The target is a DUF6973 domain-containing protein.

Target sequence: MSALKQYDRLTDAEKDYVKSNPFHVFSIKSAKEKAFEETSREFGKNGRNDASDAFRHCFWSALMARELGYMNAQRFTNAHESSPDNPFMEKKMDLHNNDVGLCIGARGGSDRSLSNACMAALQGGELMIIP

Starting minibinder: SKLEKKLDELLAIFEELFLRFKFIKKNKGKVSSAEIRKFEQDFFAAYKRYSDILAEAAKFPNDPAIRQLVKDVNDGLNSLVRYIIYGN

The two are predicted to dock like this:
Amino acid sequence: MSALKQYDRLTDAEKDYVKSNPFHVFSIKSAKEKAFEETSREFGKNGRNDASDAFRHCFWSALMARELGYMNAQRFTNAHESSPDNPFMEKKMDLHNNDVGLCIGARGGSDRSLSNACMAALQGGELMIIP
Amino acid sequence: SKLEKKLDELLAIFEELFLRFKFIKKNKGKVSSAEIRKFEQDFFAAYKRYSDILAEAAKFPNDPAIRQLVKDVNDGLNSLVRYIIYGN
Repeated sequence: MSALKQYDRLTDAEKDYVKSNPFHVFSIKSAKEKAFEETSREFGKNGRNDASDAFRHCFWSALMARELGYMNAQRFTNAHESSPDNPFMEKKMDLHNNDVGLCIGARGGSDRSLSNACMAALQGGELMIIP
Repeated sequence: SKLEKKLDELLAIFEELFLRFKFIKKNKGKVSSAEIRKFEQDFFAAYKRYSDILAEAAKFPNDPAIRQLVKDVNDGLNSLVRYIIYGN
């Protein structure tokens, strides 16, 4: 049995993205780690479908758009949300919050400024949640 | 064949990279930035080999042994990337 465990949780679109953009893997990983860490700092948790989840999607997407450019980051976030098991309303919420984040990140800025912008978007009612 | 051996070697390289990354993740904070950078360089080198070997394998689309090894290598790469980005 291979130590790799032939156990694959990537969406088909994520697999396609990585094959086309192997040099982006570590930027995506770094952005994810920063988004989870910042969400924990701001909310004390990493929830699902709540305000913390909305912020996390916004900030992860903003970080990726800053690092990879808007179009590449949009393709990856769409790929991430493309699982056939993703419930329609959760997918709609995540795609919306990702798009807000992509626009924020496309303008650039420090990690702090992107985090502040995503928090402002949440507080201003721009991000979607499922109550 | 030579190509089959290349595909087997590539899968072993991905397995080694997976184990190295698992060690890096488990020992975060104790692993130097140079060691992390070395892992990234080795990943990119392995990916370059993967790309070249798959181009060679594409010449034999109906060879069952090659098809299975290509699938195994692709599954290995996808598992490695999944683990790098998302963890367990």

All structures, and the effects of every swap, are computed predictions rather than measurements.

## Step 1: Ser79Met and Arg82Asn

On binder helix 3, Ser79 grazes target Leu4, Lys5 and Tyr7, while Arg82 lies against target Leu10 and the like-charged Arg9. Do Ser79Met and Arg82Asn improve predicted binding?

No, they are roughly neutral, so the starting design remains the baseline. Asn82 hydrogen-bonds to the backbone of target Asp8, but Met79 finds no steady partner and binder Phe18 loses target Leu4. Gains and losses may cancel.

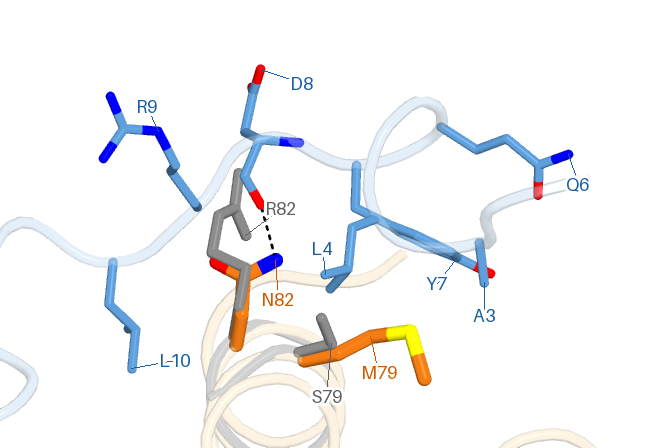
Arg82Asn and Ser79Met near target Leu4, Asp8 and Arg9, with old side chains gray, new ones orange and target residues blue. These views use one predicted model apiece and draw its polar contacts as dashes; the text follows the consensus of the predictions, so the two can differ.

## Step 2: Asn78Gln

Asn78, on binder helix 3, touches target Leu10 and Lys15. Is Asn78Gln enhancing, neutral or detrimental for modelled affinity?

Detrimental, and the baseline stands. Glutamine keeps only the Lys15 contact, suggesting that the longer amide fits less well.

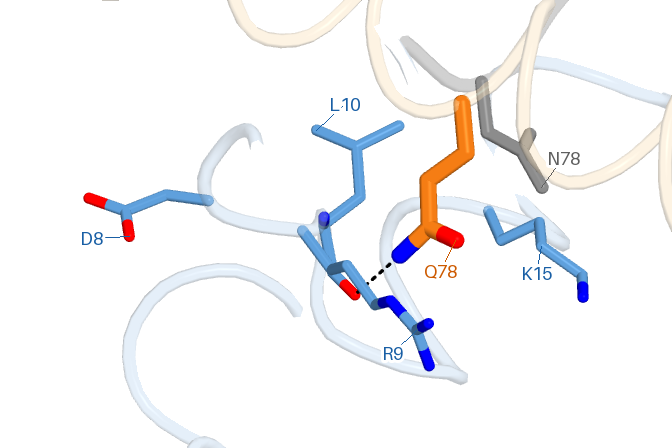
Asn78Gln beside target Leu10 and Lys15.

## Step 3: Phe44Val and Asp75Glu

Phe44, on binder helix 2, rests against target Phe23 and Phe26; Asp75, on helix 3, has no steady partner. True or false: Phe44Val with Asp75Glu changes predicted binding very little?

False; it deteriorates, and both swaps are dropped. Val44 reaches only Phe23, Glu75 brushes target Lys5, and binder Tyr47 gains packing against target Lys19. The missing ring may be responsible, though neither swap is tested alone.

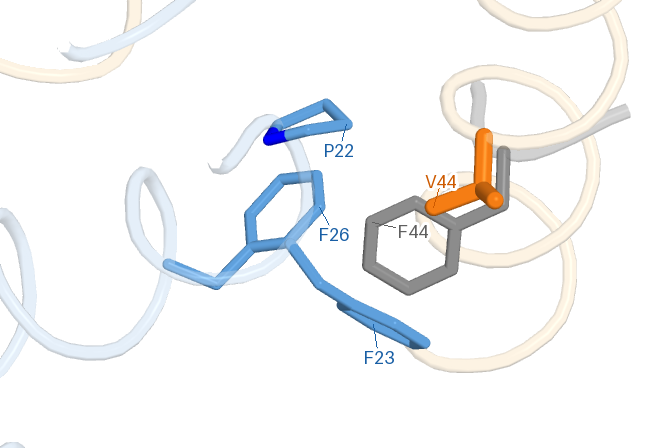
Phe44Val beside target Phe23 and Phe26.

## Step 4: Phe18Gln and Phe21Lys

On binder helix 1, Phe18 meets target Ala3 and Leu4, and Phe21 meets target Lys29. Is the variant with Phe18Gln and Phe21Lys predicted to bind more strongly?

No, it appears to bind far more weakly and is set aside. Neither new residue holds a contact, and the binder shifts, its Phe39 leaving target Phe26 and its Glu40 pairing with target Lys29. One or both rings probably help seat the binder.

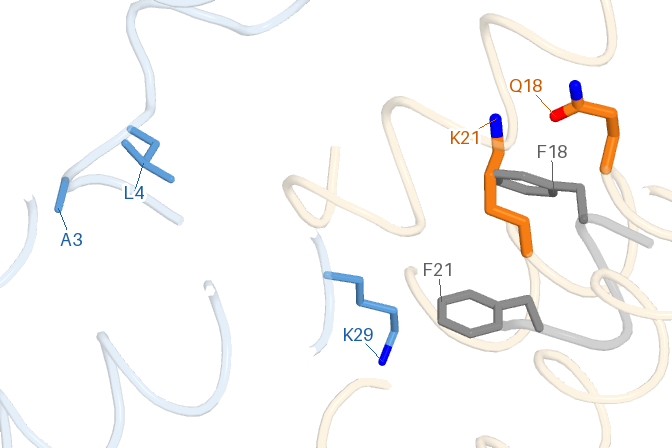
Phe18Gln and Phe21Lys with target Ala3, Leu4 and Lys29.

## Step 5: Phe44Gly and Ser79Ala

Binder Phe44 contacts target Phe23 and Phe26, while binder Ser79 skims target Leu4, Lys5 and Tyr7. Should Phe44Gly and Ser79Ala go forward into affinity maturation?

No; together they undermine predicted binding. Ala79 settles against Leu4, but Gly44 hardly reaches Phe23. Glycine removes the aromatic packing and tends to destabilize helices, either of which could explain the pair's result.

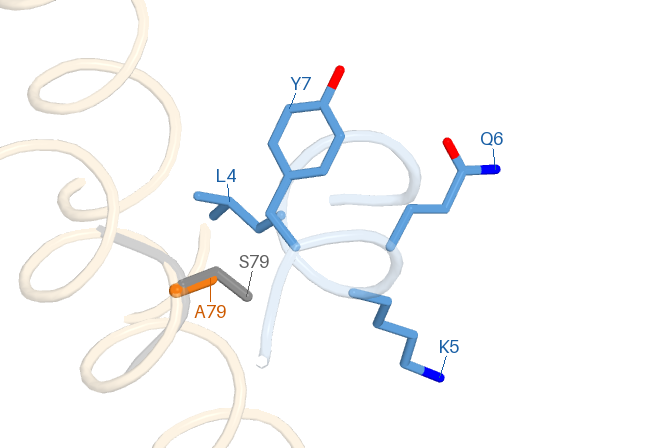
Ser79Ala near target Leu4, Lys5 and Tyr7.

## Step 6: Phe44Tyr and Leu80Phe

Binder Phe44 lies against target Phe23 and Phe26, and Leu80, on binder helix 3, just reaches target Leu4. Do Phe44Tyr and Leu80Phe improve computed binding?

No, they make it worse, and the baseline stays. Tyr44 keeps both partners and hydrogen-bonds to the Phe23 backbone, while Phe80 still only grazes Leu4. These contacts do not explain the decline.

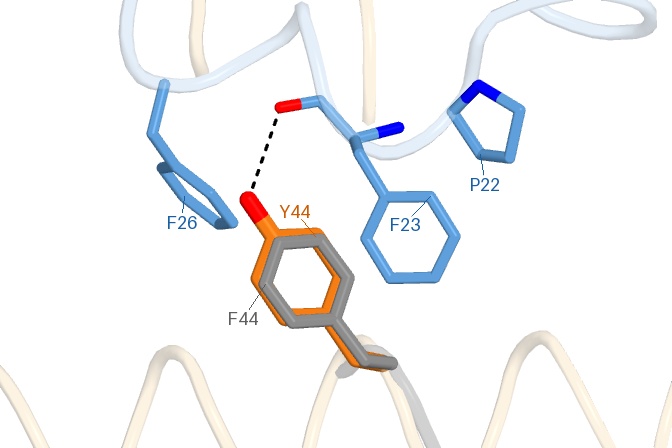
Phe44Tyr beside target Pro22, Phe23 and Phe26.

## Step 7: Arg82Ser

Binder Arg82 touches target Arg9 and Leu10, bringing two positive charges together. How would you classify the effect of Arg82Ser on predicted affinity?

Enhancing, and it joins the baseline. Ser82 nestles against target Asp8 and Leu10 and hydrogen-bonds to the Arg9 backbone, while binder Tyr86 gains packing against target Glu14. Relief from repulsion probably helps, but asparagine also removes the charge in step 1's neutral pair, so serine's compact fit may matter too.

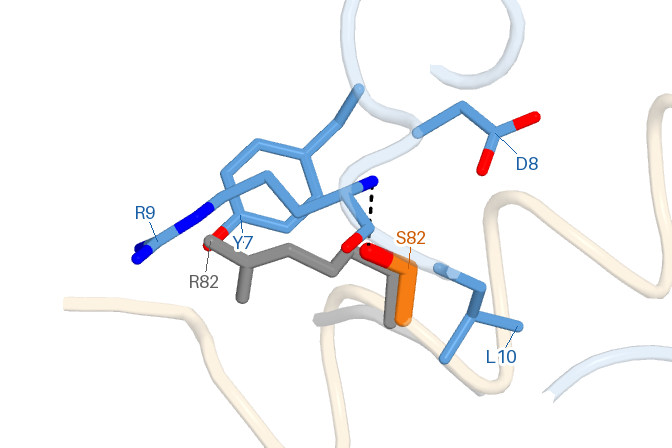
Arg82Ser beside target Asp8, Arg9 and Leu10.

## Step 8: Tyr83Ser and Ile84Tyr

On binder helix 3, Tyr83 contacts target Tyr7, and Ile84 contacts target Val25, Phe26 and Lys29. True or false: Tyr83Ser with Ile84Tyr leaves modelled binding almost unchanged?

False; it deteriorates, and neither swap is kept. Both positions retain their partners, and Tyr84 adds a backbone hydrogen bond with Lys29. However, binder Phe21 and Phe39 lose their packing and binder Tyr47 loses its hydrogen bond, so the altered bulk may disturb the wider fit.

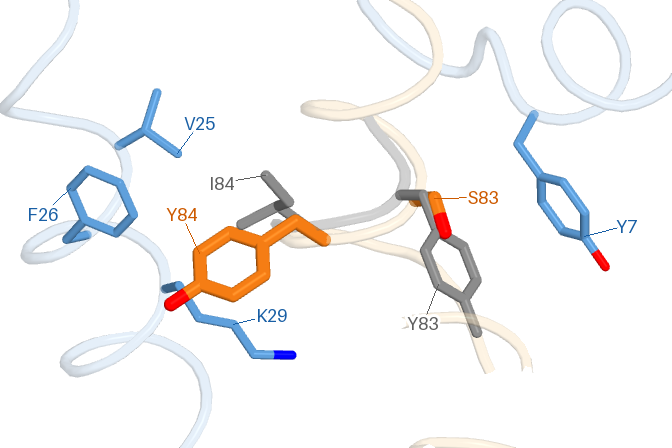
Ile84Tyr and Tyr83Ser with target Tyr7, Val25, Phe26 and Lys29.

## Step 9: Gly76Phe

Gly76, on binder helix 3, scarcely meets target Leu4. Is the Gly76Phe variant predicted to bind more strongly?

No, it appears comparable, so glycine stays. The ring does rest on Leu4, but this extra contact seems to add little.

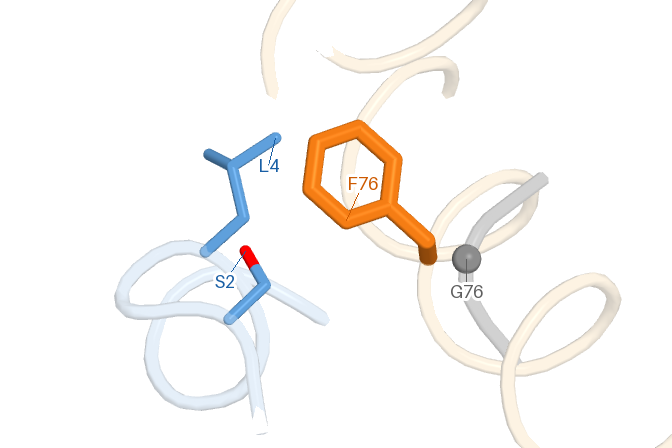
Gly76Phe near target Ser2 and Leu4.

## Step 10: Glu40Gln

Glu40, on binder helix 2, leans against target Phe26. Should Glu40Gln go into affinity maturation?

It is optional; predicted binding seems unaffected, and the baseline keeps glutamate. The similarly sized glutamine makes the same contact, suggesting that charge matters little here.

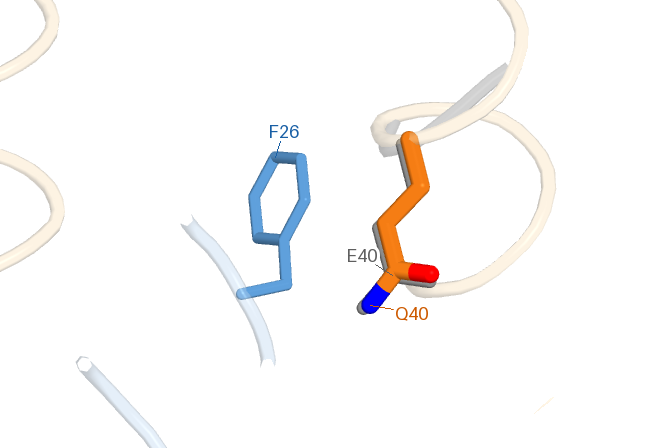
Glu40Gln beside target Phe26.

## Step 11: Phe43Leu

Phe43, on binder helix 2, also touches target Phe26. Does Phe43Leu improve predicted binding?

No, it makes it far worse and is discarded. Leucine still touches Phe26, so the contacts alone do not explain the drop. A broad, flat ring may suit that aromatic partner better than a branched side chain does.

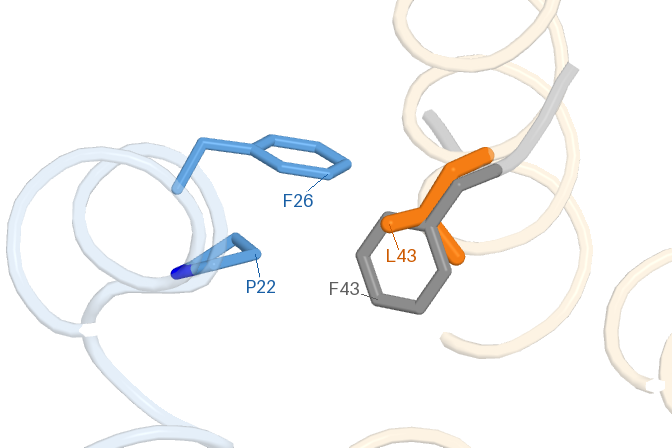
Phe43Leu with target Pro22 and Phe26.

## Step 12: Ser82Thr

Binder Ser82 touches target Asp8 and Leu10 and hydrogen-bonds to the backbone of target Arg9. Is Ser82Thr enhancing, neutral or detrimental for computed affinity?

Detrimental, so serine stays. Threonine retains only Leu10. Its extra methyl group probably keeps the hydroxyl from lining up with the target backbone.

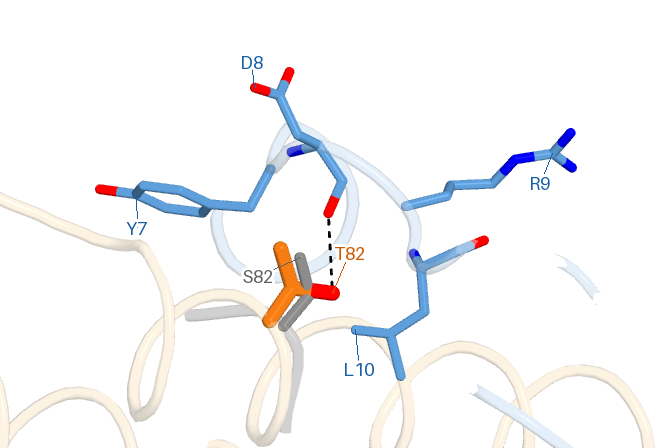
Ser82Thr near target Asp8, Arg9 and Leu10.

## Step 13: Glu40Trp

Binder Glu40 shares target Phe26 with several neighbors. True or false: Glu40Trp changes predicted binding very little?

False; it deteriorates sharply, and the baseline holds. Tryptophan reaches target Val25, Phe26 and Lys29, but binder Phe39, Phe43 and Phe44 all lose Phe26. Unlike glutamine, it seems large enough to crowd them out.

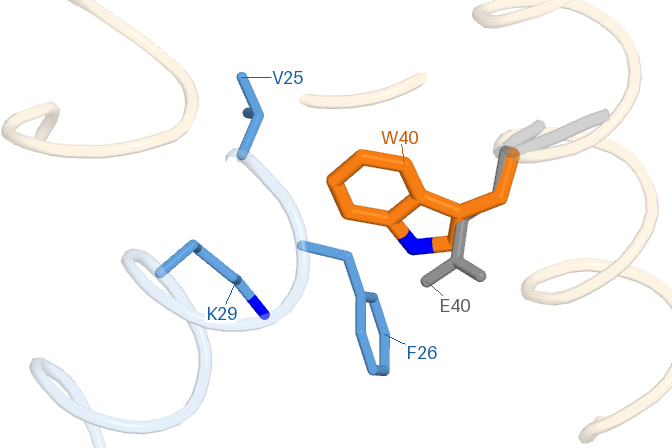
Glu40Trp with target Val25, Phe26 and Lys29.

## Step 14: Tyr86Gln

Tyr86, ending binder helix 3, sits among target Leu10, Glu14, Lys32, Trp60 and His80, hydrogen-bonding to Glu14 and His80. Is the Tyr86Gln variant expected to bind more strongly?

No, it is predicted to bind far more weakly, so tyrosine stays. Glutamine makes only a hydrogen bond to Lys32, and binder Val81 loses target Leu10 and Val25. This pocket apparently needs a ring to fill it and a hydroxyl to reach its polar groups.

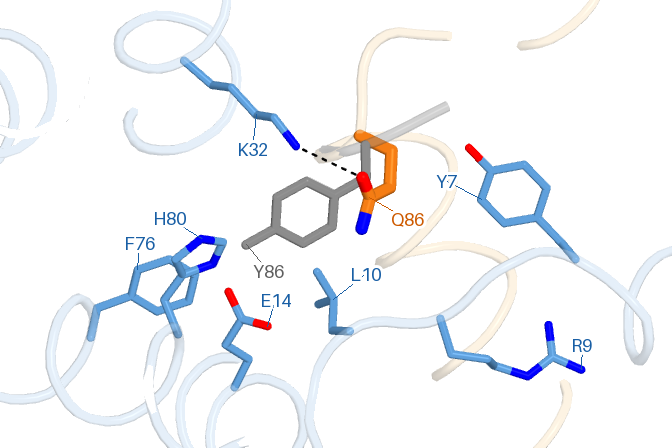
Tyr86Gln among target Leu10, Glu14, Lys32 and His80.

## Step 15: Tyr47Phe

Tyr47, on binder helix 2, rests on target Pro22 and hydrogen-bonds to the backbone of target Lys19. Should Tyr47Phe go forward?

Yes; it boosts predicted binding and enters the baseline. Phe47 gives up the hydrogen bond but lies against both Lys19 and Pro22, and binder Leu11 picks up target Met1. The old bond may not repay the cost of stripping water from the hydroxyl.

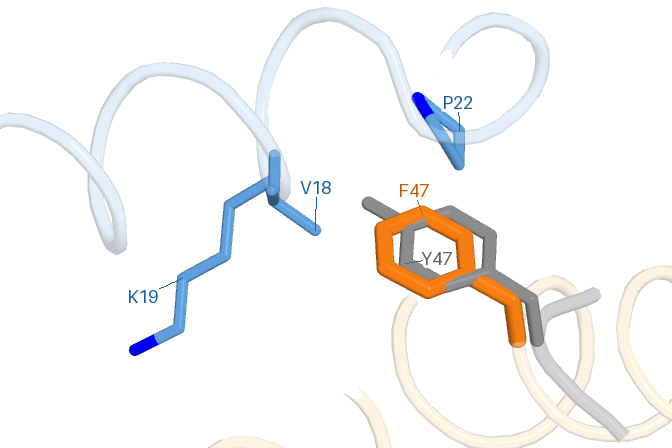
Tyr47Phe beside target Val18, Lys19 and Pro22.

## Step 16: Leu77Tyr and Gly87Tyr

Leu77, on binder helix 3, brushes target Lys19; Gly87, in the following loop, makes a backbone hydrogen bond with target Tyr7. Do Leu77Tyr and Gly87Tyr improve modelled binding?

Yes, and both join the baseline. Tyr77 touches target Val18 and hydrogen-bonds to its backbone. Tyr87 lies against target Tyr7 and Arg9, hydrogen-bonding to the latter. Either or both may supply the gain, which comes despite binder Lys71 nearing the like-charged target Lys5.

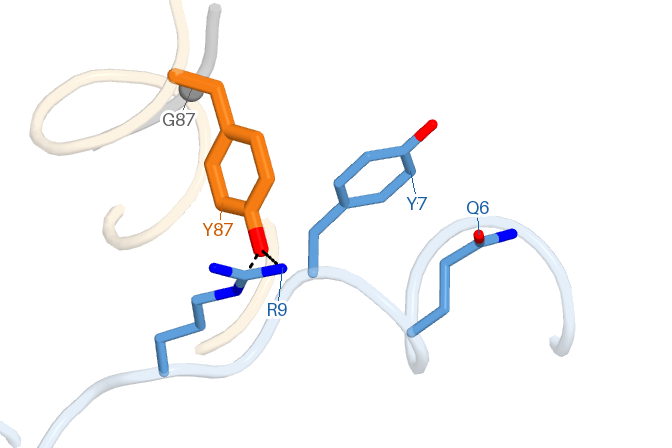
Gly87Tyr beside target Tyr7 and Arg9.

## Step 17: Ser33Glu

Ser33, on binder helix 2, has no lasting contact with the target. Is Ser33Glu enhancing, neutral or detrimental for predicted affinity?

Neutral, leaving the baseline unchanged. Binder Glu15 gains a hydrogen bond to target Ser2, but Glu33 itself finds no partner and is probably too distant to matter.

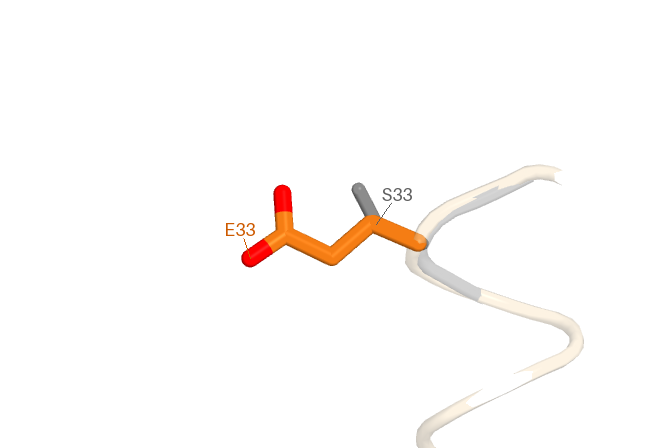
Ser33Glu, with no target residue close enough to draw.

## What the target wants

The best design carries Tyr47Phe, Leu77Tyr, Arg82Ser and Gly87Tyr. It is predicted to bind far better than the start, with a confidently modelled interface.

Final sequence: SKLEKKLDELLAIFEELFLRFKFIKKNKGKVSSAEIRKFEQDFFAAFKRYSDILAEAAKFPNDPAIRQLVKDVNDGYNSLVSYIIYYN

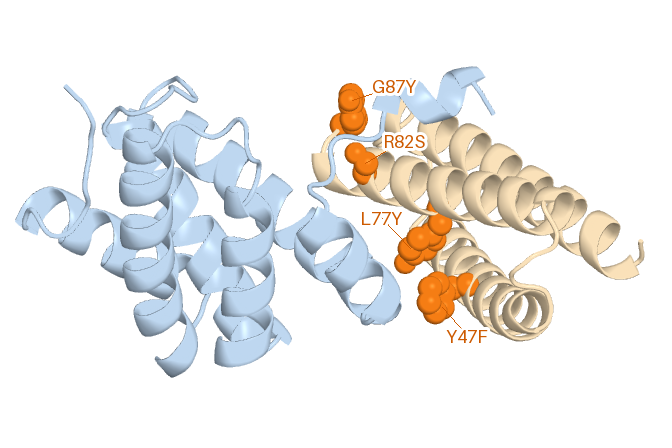
The final complex, with the target pale blue, the binder pale orange and side chains that differ from the start as orange spheres.

The predictions favor an interface carried by the binder's aromatic residues. Single swaps point most clearly to Phe43 against target Phe26, Tyr86 between target Glu14 and His80, and Phe47 against target Lys19 and Pro22. Paired swaps give less certain support to binder Phe18, Phe21, Phe44, Tyr77 and Tyr87.

At binder position 82, they favor a small serine that can reach the target backbone, over arginine or threonine. Binder position 40 accepts a medium-sized side chain, charged or not. The predictions argue against removing the anchoring rings, lengthening binder Asn78, or adding bulk at position 40 that displaces the rings around target Phe26.